The target is the zinc finger CGNR domain-containing protein from Sporomusaceae.

Target sequence: MRELSLDFLNTRWYLTHTLNKEILADPILFKEFLEVRQLQVEIPLSFGTIESLLELRTFLAKVLEDYTRKNSISLEAIKRINHYLAISTCRRVVEQGEHGVRMTIQPLSMDWNWIIGEITASFVELIEYGDKNRIKICENPDCKWFFYDETKSRTKRWCDDKCASLMKVRKFRAQKKIIAKTAGAIE

Starting minibinder sequence: MKKLMEQLEREMKEAIKRGATEEDLFEIYKKLRDKSNLNELEEELFNAYYMFLLSKYKEQQKKKR

Here is the predicted structure of the unmutated complex.
Amino acid sequence: MRELSLDFLNTRWYLTHTLNKEILADPILFKEFLEVRQLQVEIPLSFGTIESLLELRTFLAKVLEDYTRKNSISLEAIKRINHYLAISTCRRVVEQGEHGVRMTIQPLSMDWNWIIGEITASFVELIEYGDKNRIKICENPDCKWFFYDETKSRTKRWCDDKCASLMKVRKFRAQKKIIAKTAGAIE
Amino acid sequence: MKKLMEQLEREMKEAIKRGATEEDLFEIYKKLRDKSNLNELEEELFNAYYMFLLSKYKEQQKKKR
């Protein structure tokens, strides 16, 4: 579940490193983003919801940046986190599974408020159960990707293959764009 | 912000009537963004609105054809 929050925060990377690819504003791409992560919403994506998602992304990114520096989360940030968690009504449900009785928390409605709550809960799970020393921001100044350092030494400074690959693609696309303006074709 | 978003919508609609390409629509967005001195959050919101409008235009073109 911590993967949902980091992946959500990193959707901003596509805006800054690929031309005008705001996943949160594209109803097809964002629903695919959610479906791959086993989340589904049947309600159409309105611009008001997009605004809320952008505000959430900016807020959580700021909280995470501050957390990596200060090893704490302010009372004001906690109040706002609780607001995002509270906009979807949830209930306790007991289920009989193959491995015995379980209690889960389920939404009354699987809507966009539920999605906001799930992303926020994933973020809190990252902070609560994650190793703070593994929560990192890529030190490539052109990247700033949030990642969880799963290496034994916890000394990883860059998002590794992803950052290197994306930097190569960005340089290639920039060169390709220049060539296309003068020649009309590229490889 | 509301005025800027309304201006973007108007200019994109007028350009579409004149057969603008997607690249032309991006240039409209870029000019308005650059002229408006937006902070980071305002820039993200304005970009998101541009993408939303572009998405709706593409849907409408499918239906009219």

All structures and outcomes described here are computed predictions, and none rests on measurement.

Against the starting design, substituting binder tyrosine 29 to methionine likely loses on binding. Tyr29, in the second helix, only grazes target Asn20, yet with methionine the binder cannot be placed reliably on the target. So marginal a contact does not explain the loss, and the starting design remains the incumbent.

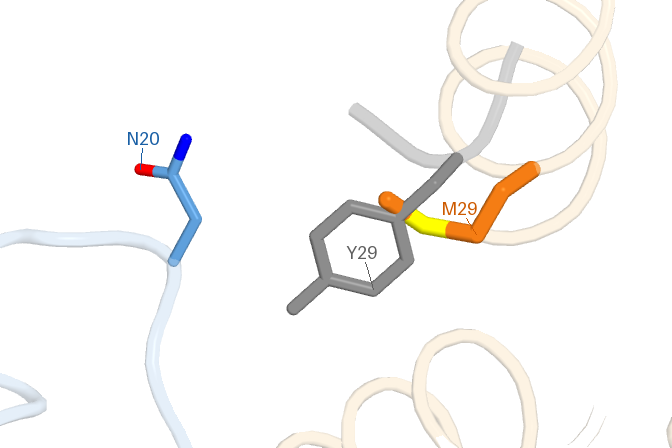
Tyrosine 29 to methionine beside target Asn20, with the old side chain in gray, the new one in orange and the target's residues in blue. Throughout, dashed lines are the polar contacts of just the one model drawn; the text follows the consensus of the predictions, so the two can differ.

For binder glutamate 44 to glutamine, the prediction is essentially unchanged binding. Glu44, in the third helix, forms salt bridges with target Arg12 and Arg57, whereas the neutral amide makes a hydrogen bond to Arg57. Binder Leu45 also shifts its packing from target Phe47 to Leu54. The tie suggests that position 44 can do without a negative charge, but the variant is not adopted.

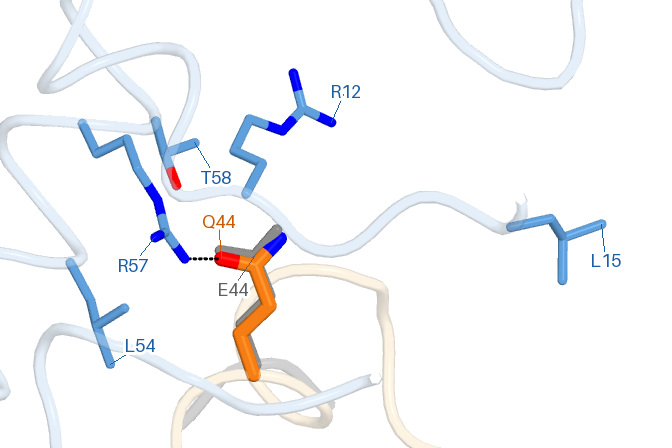
Glutamate 44 to glutamine, with target Arg12, Leu54 and Arg57.

Upon substitution of binder asparagine 47 to phenylalanine, the complex is predicted to form more readily. The asparagine, also in the third helix, merely brushes target Leu15, Asn20 and Glu22. The ring packs against these residues and Lys21, and binder Glu44 gains packing against target Arg12. A larger, nonpolar side chain probably covers surface that the short amide hardly reaches. This variant becomes the incumbent.

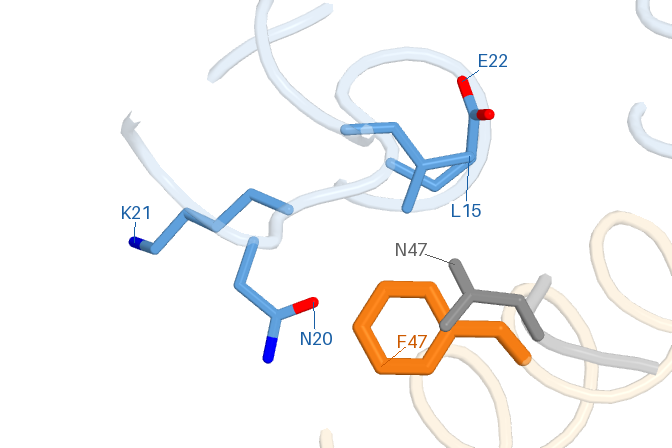
Asparagine 47 to phenylalanine, with target Leu15, Asn20, Lys21 and Glu22.

The modelled effect of binder methionine 51 to glutamine is to improve binding over the incumbent. One helical turn beyond position 47, Met51 rests against target Lys21 and Glu22. Glutamine keeps the packing on Glu22 and adds a hydrogen bond to its backbone, a plausible reason why an amide suits this polar loop. Elsewhere, binder Leu41 gains contact with target Leu54 and Glu55, while binder Glu44 and Phe52 lose target Leu15 and Ile50, respectively. Gln51 is carried forward.

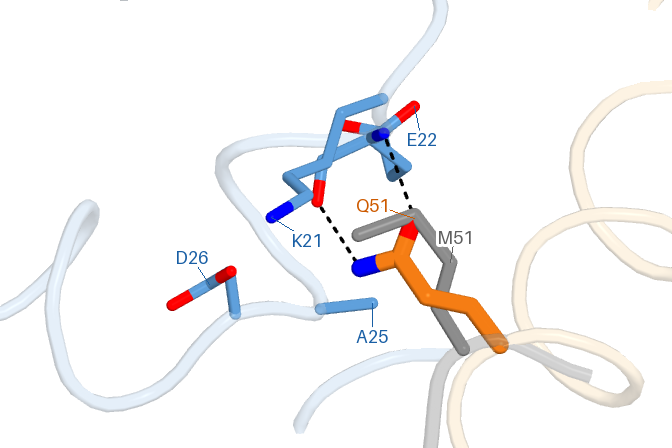
Methionine 51 to glutamine, with target Lys21, Glu22, Ala25 and Asp26.

Compared with the incumbent, binder phenylalanine 26 to arginine likely ties on binding. Although Phe26, in the second helix, lies against target Asn20 in the starting design, it has no persistent contact in the incumbent, and arginine finds none either. This may be why so great a chemical change is tolerated. Phe26 stays.

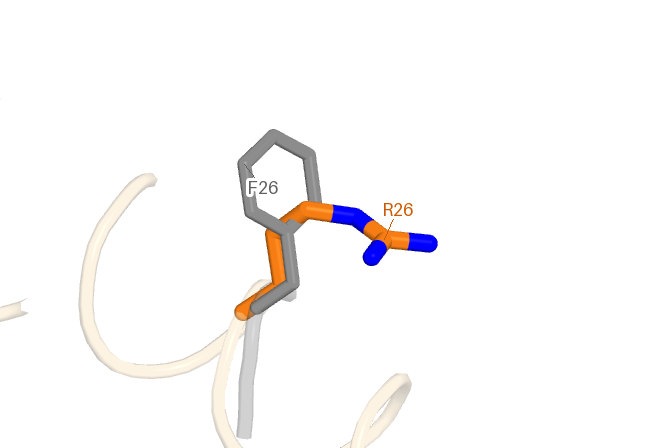
Phenylalanine 26 to arginine, with no target residue near enough to be drawn.

The next variant combines binder leucine 45 to aspartate with phenylalanine 47 to glutamine, and the prediction is greatly reduced binding. In the incumbent, Leu45 packs against Glu51 and Leu54 on a target helix, while binder Phe47 covers target Leu15 and the loop from Asn20 to Glu22. With both replaced, no dependable binding mode emerges. Lost nonpolar packing and a carboxylate near target Glu51 are plausible causes, though their shares cannot be separated. The incumbent stands.

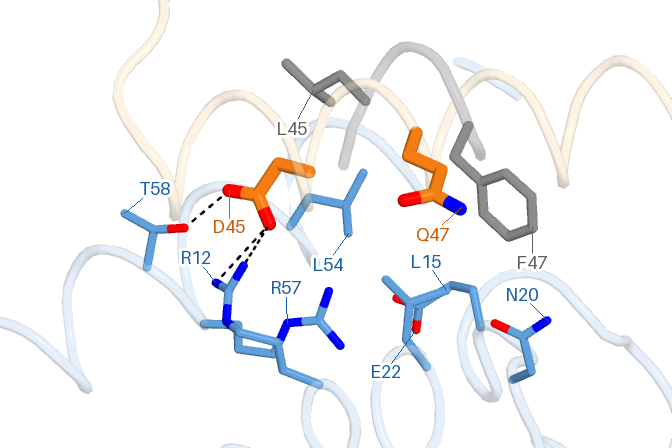
Leucine 45 to aspartate and phenylalanine 47 to glutamine, with target Leu15, Asn20, Glu22 and Leu54.

Upon substitution of binder glutamate 44 to threonine, the complex is expected to form less readily. The salt bridges to target Arg12 and Arg57 give way to packing against target Leu54, which binder Leu41 ceases to contact, although binder Phe52 regains target Ile50. Since glutamine is tolerated here, the likely fault lies less in the missing charge than in threonine being too short to engage Arg57. The substitution is discarded.

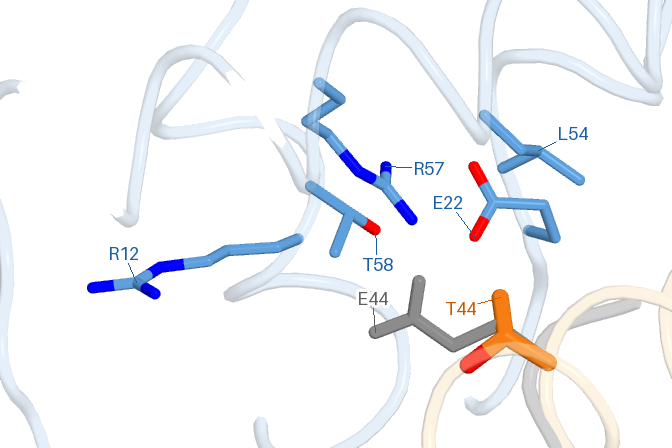
Glutamate 44 to threonine, with target Arg12, Leu54 and Arg57.

What binder glutamate 44 to glutamine and arginine 65 to glutamine together do to predicted binding is improve it. Gln44 again exchanges the salt bridges for a hydrogen bond to target Arg57, while position 65, at the binder's C-terminus, has no lasting contact before or after. Gln44 alone ties in an earlier background and Gln65 is never tested alone, so neither can be credited, and the contacts leave the gain unexplained. Both enter the incumbent.

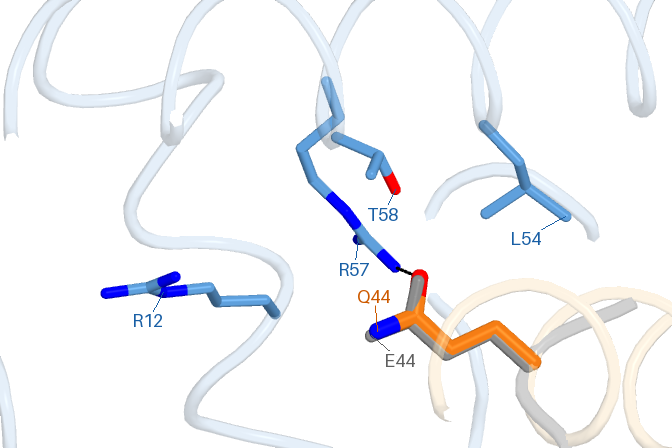
Glutamate 44 to glutamine, with target Arg12, Leu54, Arg57 and Thr58.

Against this incumbent, binder leucine 45 to asparagine with phenylalanine 52 to valine likely loses heavily on binding. Leu45 lies against target Glu51 and Leu54, and Phe52, further along the third helix, against target Phe47 and Ile50. The variant has no trustworthy placement on the target. Asparagine is more polar than leucine and valine is smaller than phenylalanine, so either or both could weaken packing along the target helix. Neither is kept.

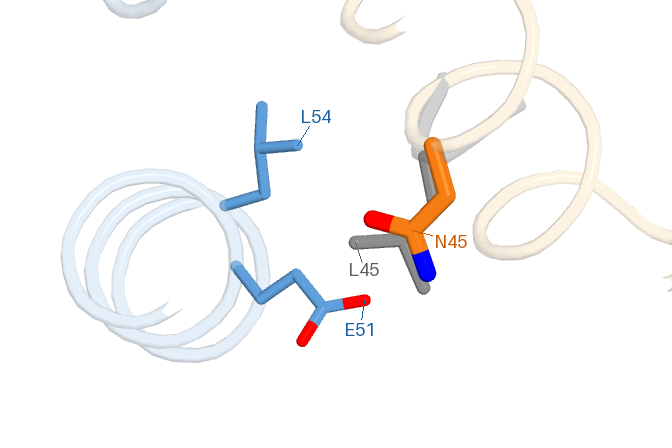
Leucine 45 to asparagine, with target Glu51 and Leu54.

For binder phenylalanine 52 to glutamate, the prediction is much weaker binding. Where the ring sits firmly against target Phe47 and Ile50, glutamate makes only glancing contact. This nonpolar patch presumably offers a carboxylate nothing in return for shedding its water, and the single substitution points to a need for hydrophobic packing here. Phe52 is retained.

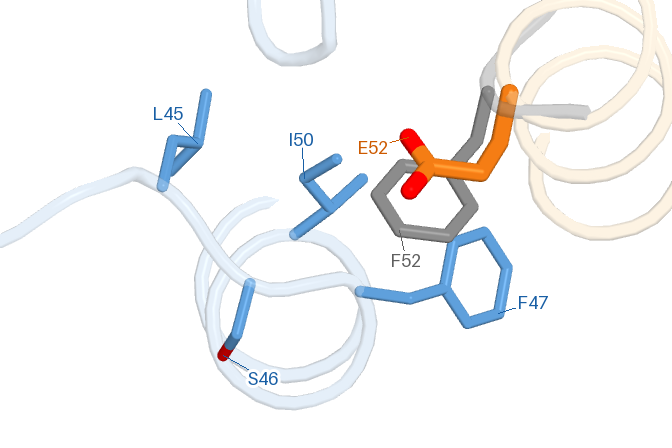
Phenylalanine 52 to glutamate, with target Leu45, Ser46, Phe47 and Ile50.

Upon substitution of binder tyrosine 49 to leucine, the modelled complex forms about as readily as before. Both side chains pack from the third helix onto target Phe47, which suggests that the contact requires neither an aromatic ring nor a hydroxyl. The incumbent keeps Tyr49.

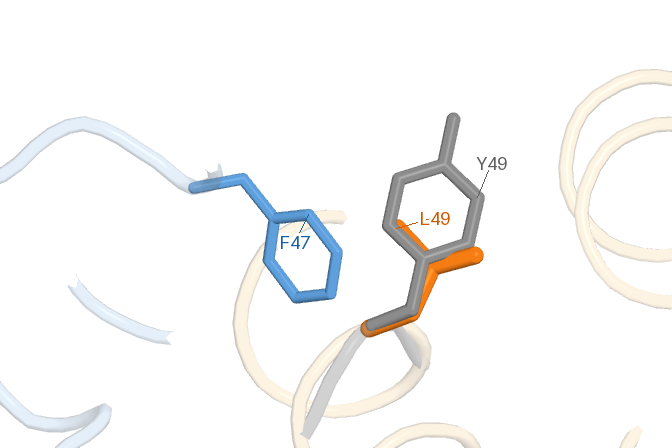
Tyrosine 49 to leucine, with target Phe47.

The computed effect of binder leucine 45 to lysine is to strengthen binding. Lysine preserves the packing against target Glu51 and Leu54, extends it to Glu55, and forms a salt bridge with that residue. Its methylene chain appears to stand in for leucine while its charged tip complements the acidic face of the target helix. This variant becomes the incumbent.

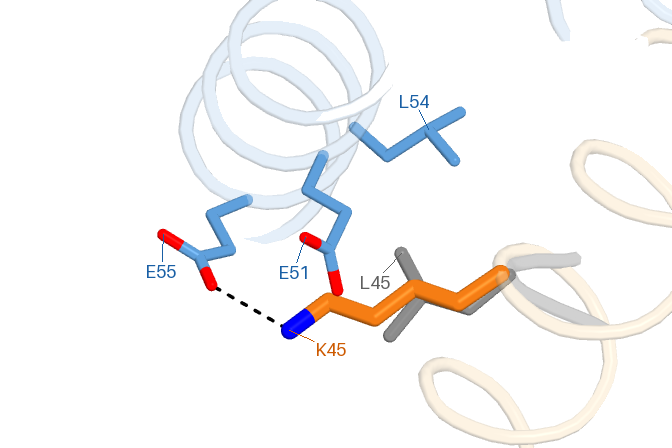
Leucine 45 to lysine, with target Glu51, Leu54 and Glu55.

Relative to the incumbent, binder leucine 41 to phenylalanine with glutamine 44 to methionine likely loses on binding. Phe41, in the third helix, keeps target Leu54 and Glu55 and adds Thr58, while Met44 trades the hydrogen bond to target Arg57 for packing on Leu54. Binder Lys45 leaves target Leu54 and Glu55 and forms a salt bridge with Glu51, and binder Phe52 picks up target Ser46. The added packing seemingly fails to offset the disturbed contacts, though neither substitution can be blamed alone. Both are dropped.

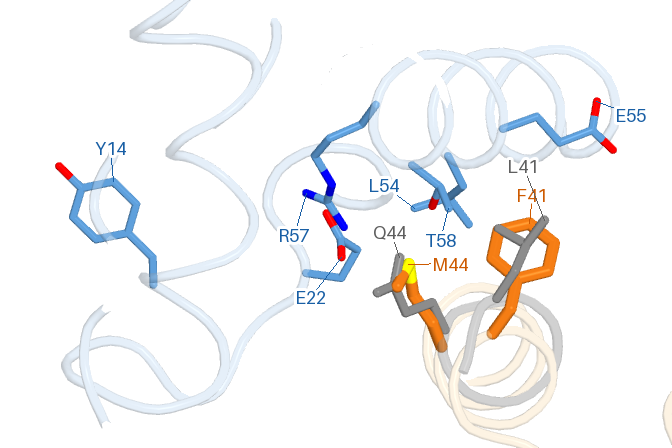
Leucine 41 to phenylalanine and glutamine 44 to methionine, with target Leu54, Glu55, Arg57 and Thr58.

For binder lysine 2 to arginine combined with tyrosine 49 to leucine, the prediction is little change in binding. Position 2, in the first helix, stays positively charged and makes no consistent contact in either form. Leu49 maintains the packing on target Phe47, and binder Phe52 gains target Ser46 without evident benefit. The incumbent is unchanged.

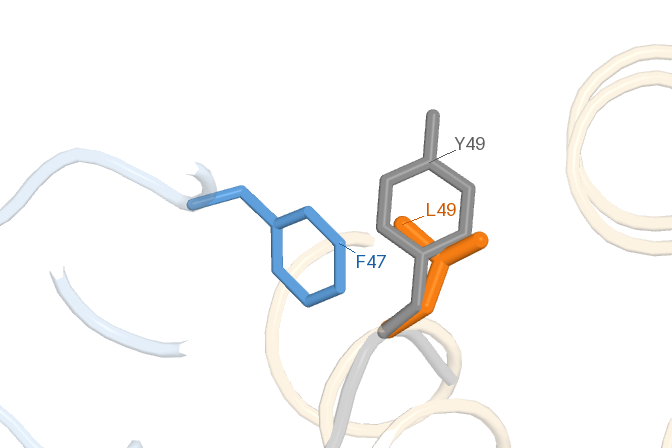
Tyrosine 49 to leucine, shown beside target Phe47.

Upon substitution of binder leucine 41 to serine and lysine 45 to phenylalanine, the complex is predicted to form far less readily. The small, polar serine loses leucine's hold on target Leu54 and Glu55. Phe45 lies against target Phe47 and Glu51, giving up Leu54 and the salt bridge to Glu55. Both positions thus withdraw from the same patch, which may account for the size of their joint effect. Neither substitution is carried forward.

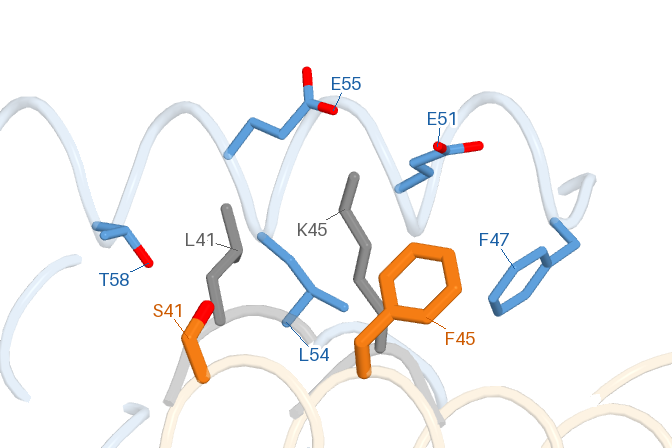
Leucine 41 to serine and lysine 45 to phenylalanine, with target Phe47, Glu51, Leu54 and Glu55.

What binder tyrosine 49 to leucine does to predicted binding, now alone in the Lys45 background, is essentially nothing. Leucine again takes over the contact with target Phe47, and binder Phe52 again reaches target Ser46. The two side chains appear interchangeable at this site, and Tyr49 remains.

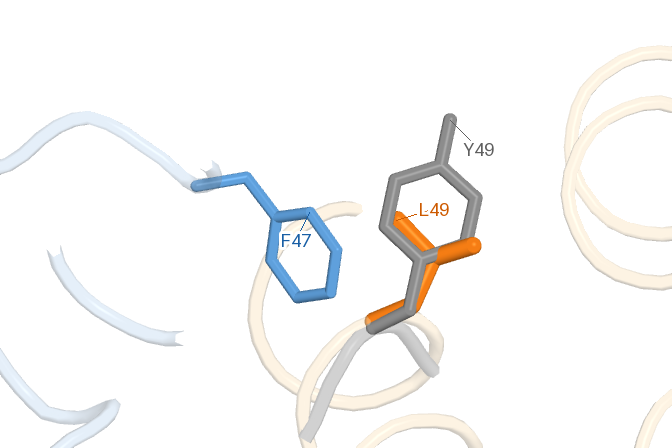
Tyrosine 49 to leucine, drawn with target Phe47.

The best design overall carries glutamate 44 to glutamine, leucine 45 to lysine, asparagine 47 to phenylalanine, methionine 51 to glutamine and arginine 65 to glutamine. It is predicted to bind far better than the starting design, and its interface is modelled with confidence.

Final sequence: MKKLMEQLEREMKEAIKRGATEEDLFEIYKKLRDKSNLNELEEQKFFAYYQFLLSKYKEQQKKKQ

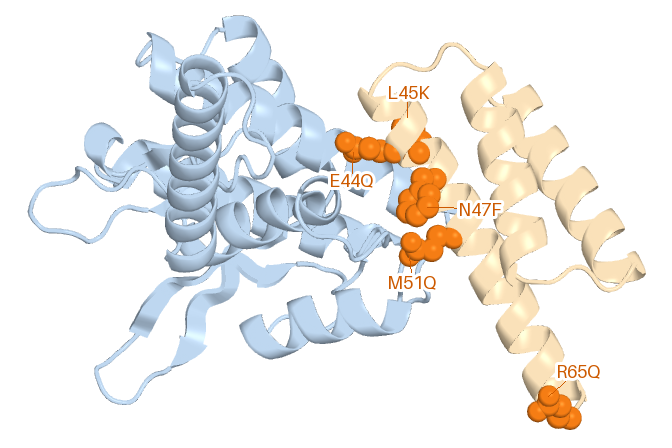
The whole final complex, with the target in pale blue, the binder in pale orange and the side chains that differ from the start as orange spheres.

Against this target, the predictions favor a binder whose third helix engages both the target loop around Glu22 and the helical surface from Phe47 to Arg57. Facing the loop, they favor a large nonpolar side chain, phenylalanine, at binder position 47, and a glutamine at 51 that can hydrogen bond to the backbone. Around target Phe47 and Ile50 they favor hydrophobic cover, supplied by binder Phe52 and by tyrosine or leucine at 49; binder Met5 also packs there but is untested. Near target Leu54 and Glu55, binder position 45 does best with lysine, which joins packing to a complementary charge, and leucine serves at 41, although its replacements are tested only in pairs. Binder position 44 appears to need a polar side chain long enough to reach target Arg57, either glutamine or glutamate.

The predictions disfavor glutamate at binder position 52, threonine at 44 and, for reasons the contacts do not reveal, methionine in place of Tyr29. They strongly disfavor paired substitutions that take position 45 away from target Leu54 while also shrinking a hydrophobic side chain at binder position 41, 47 or 52.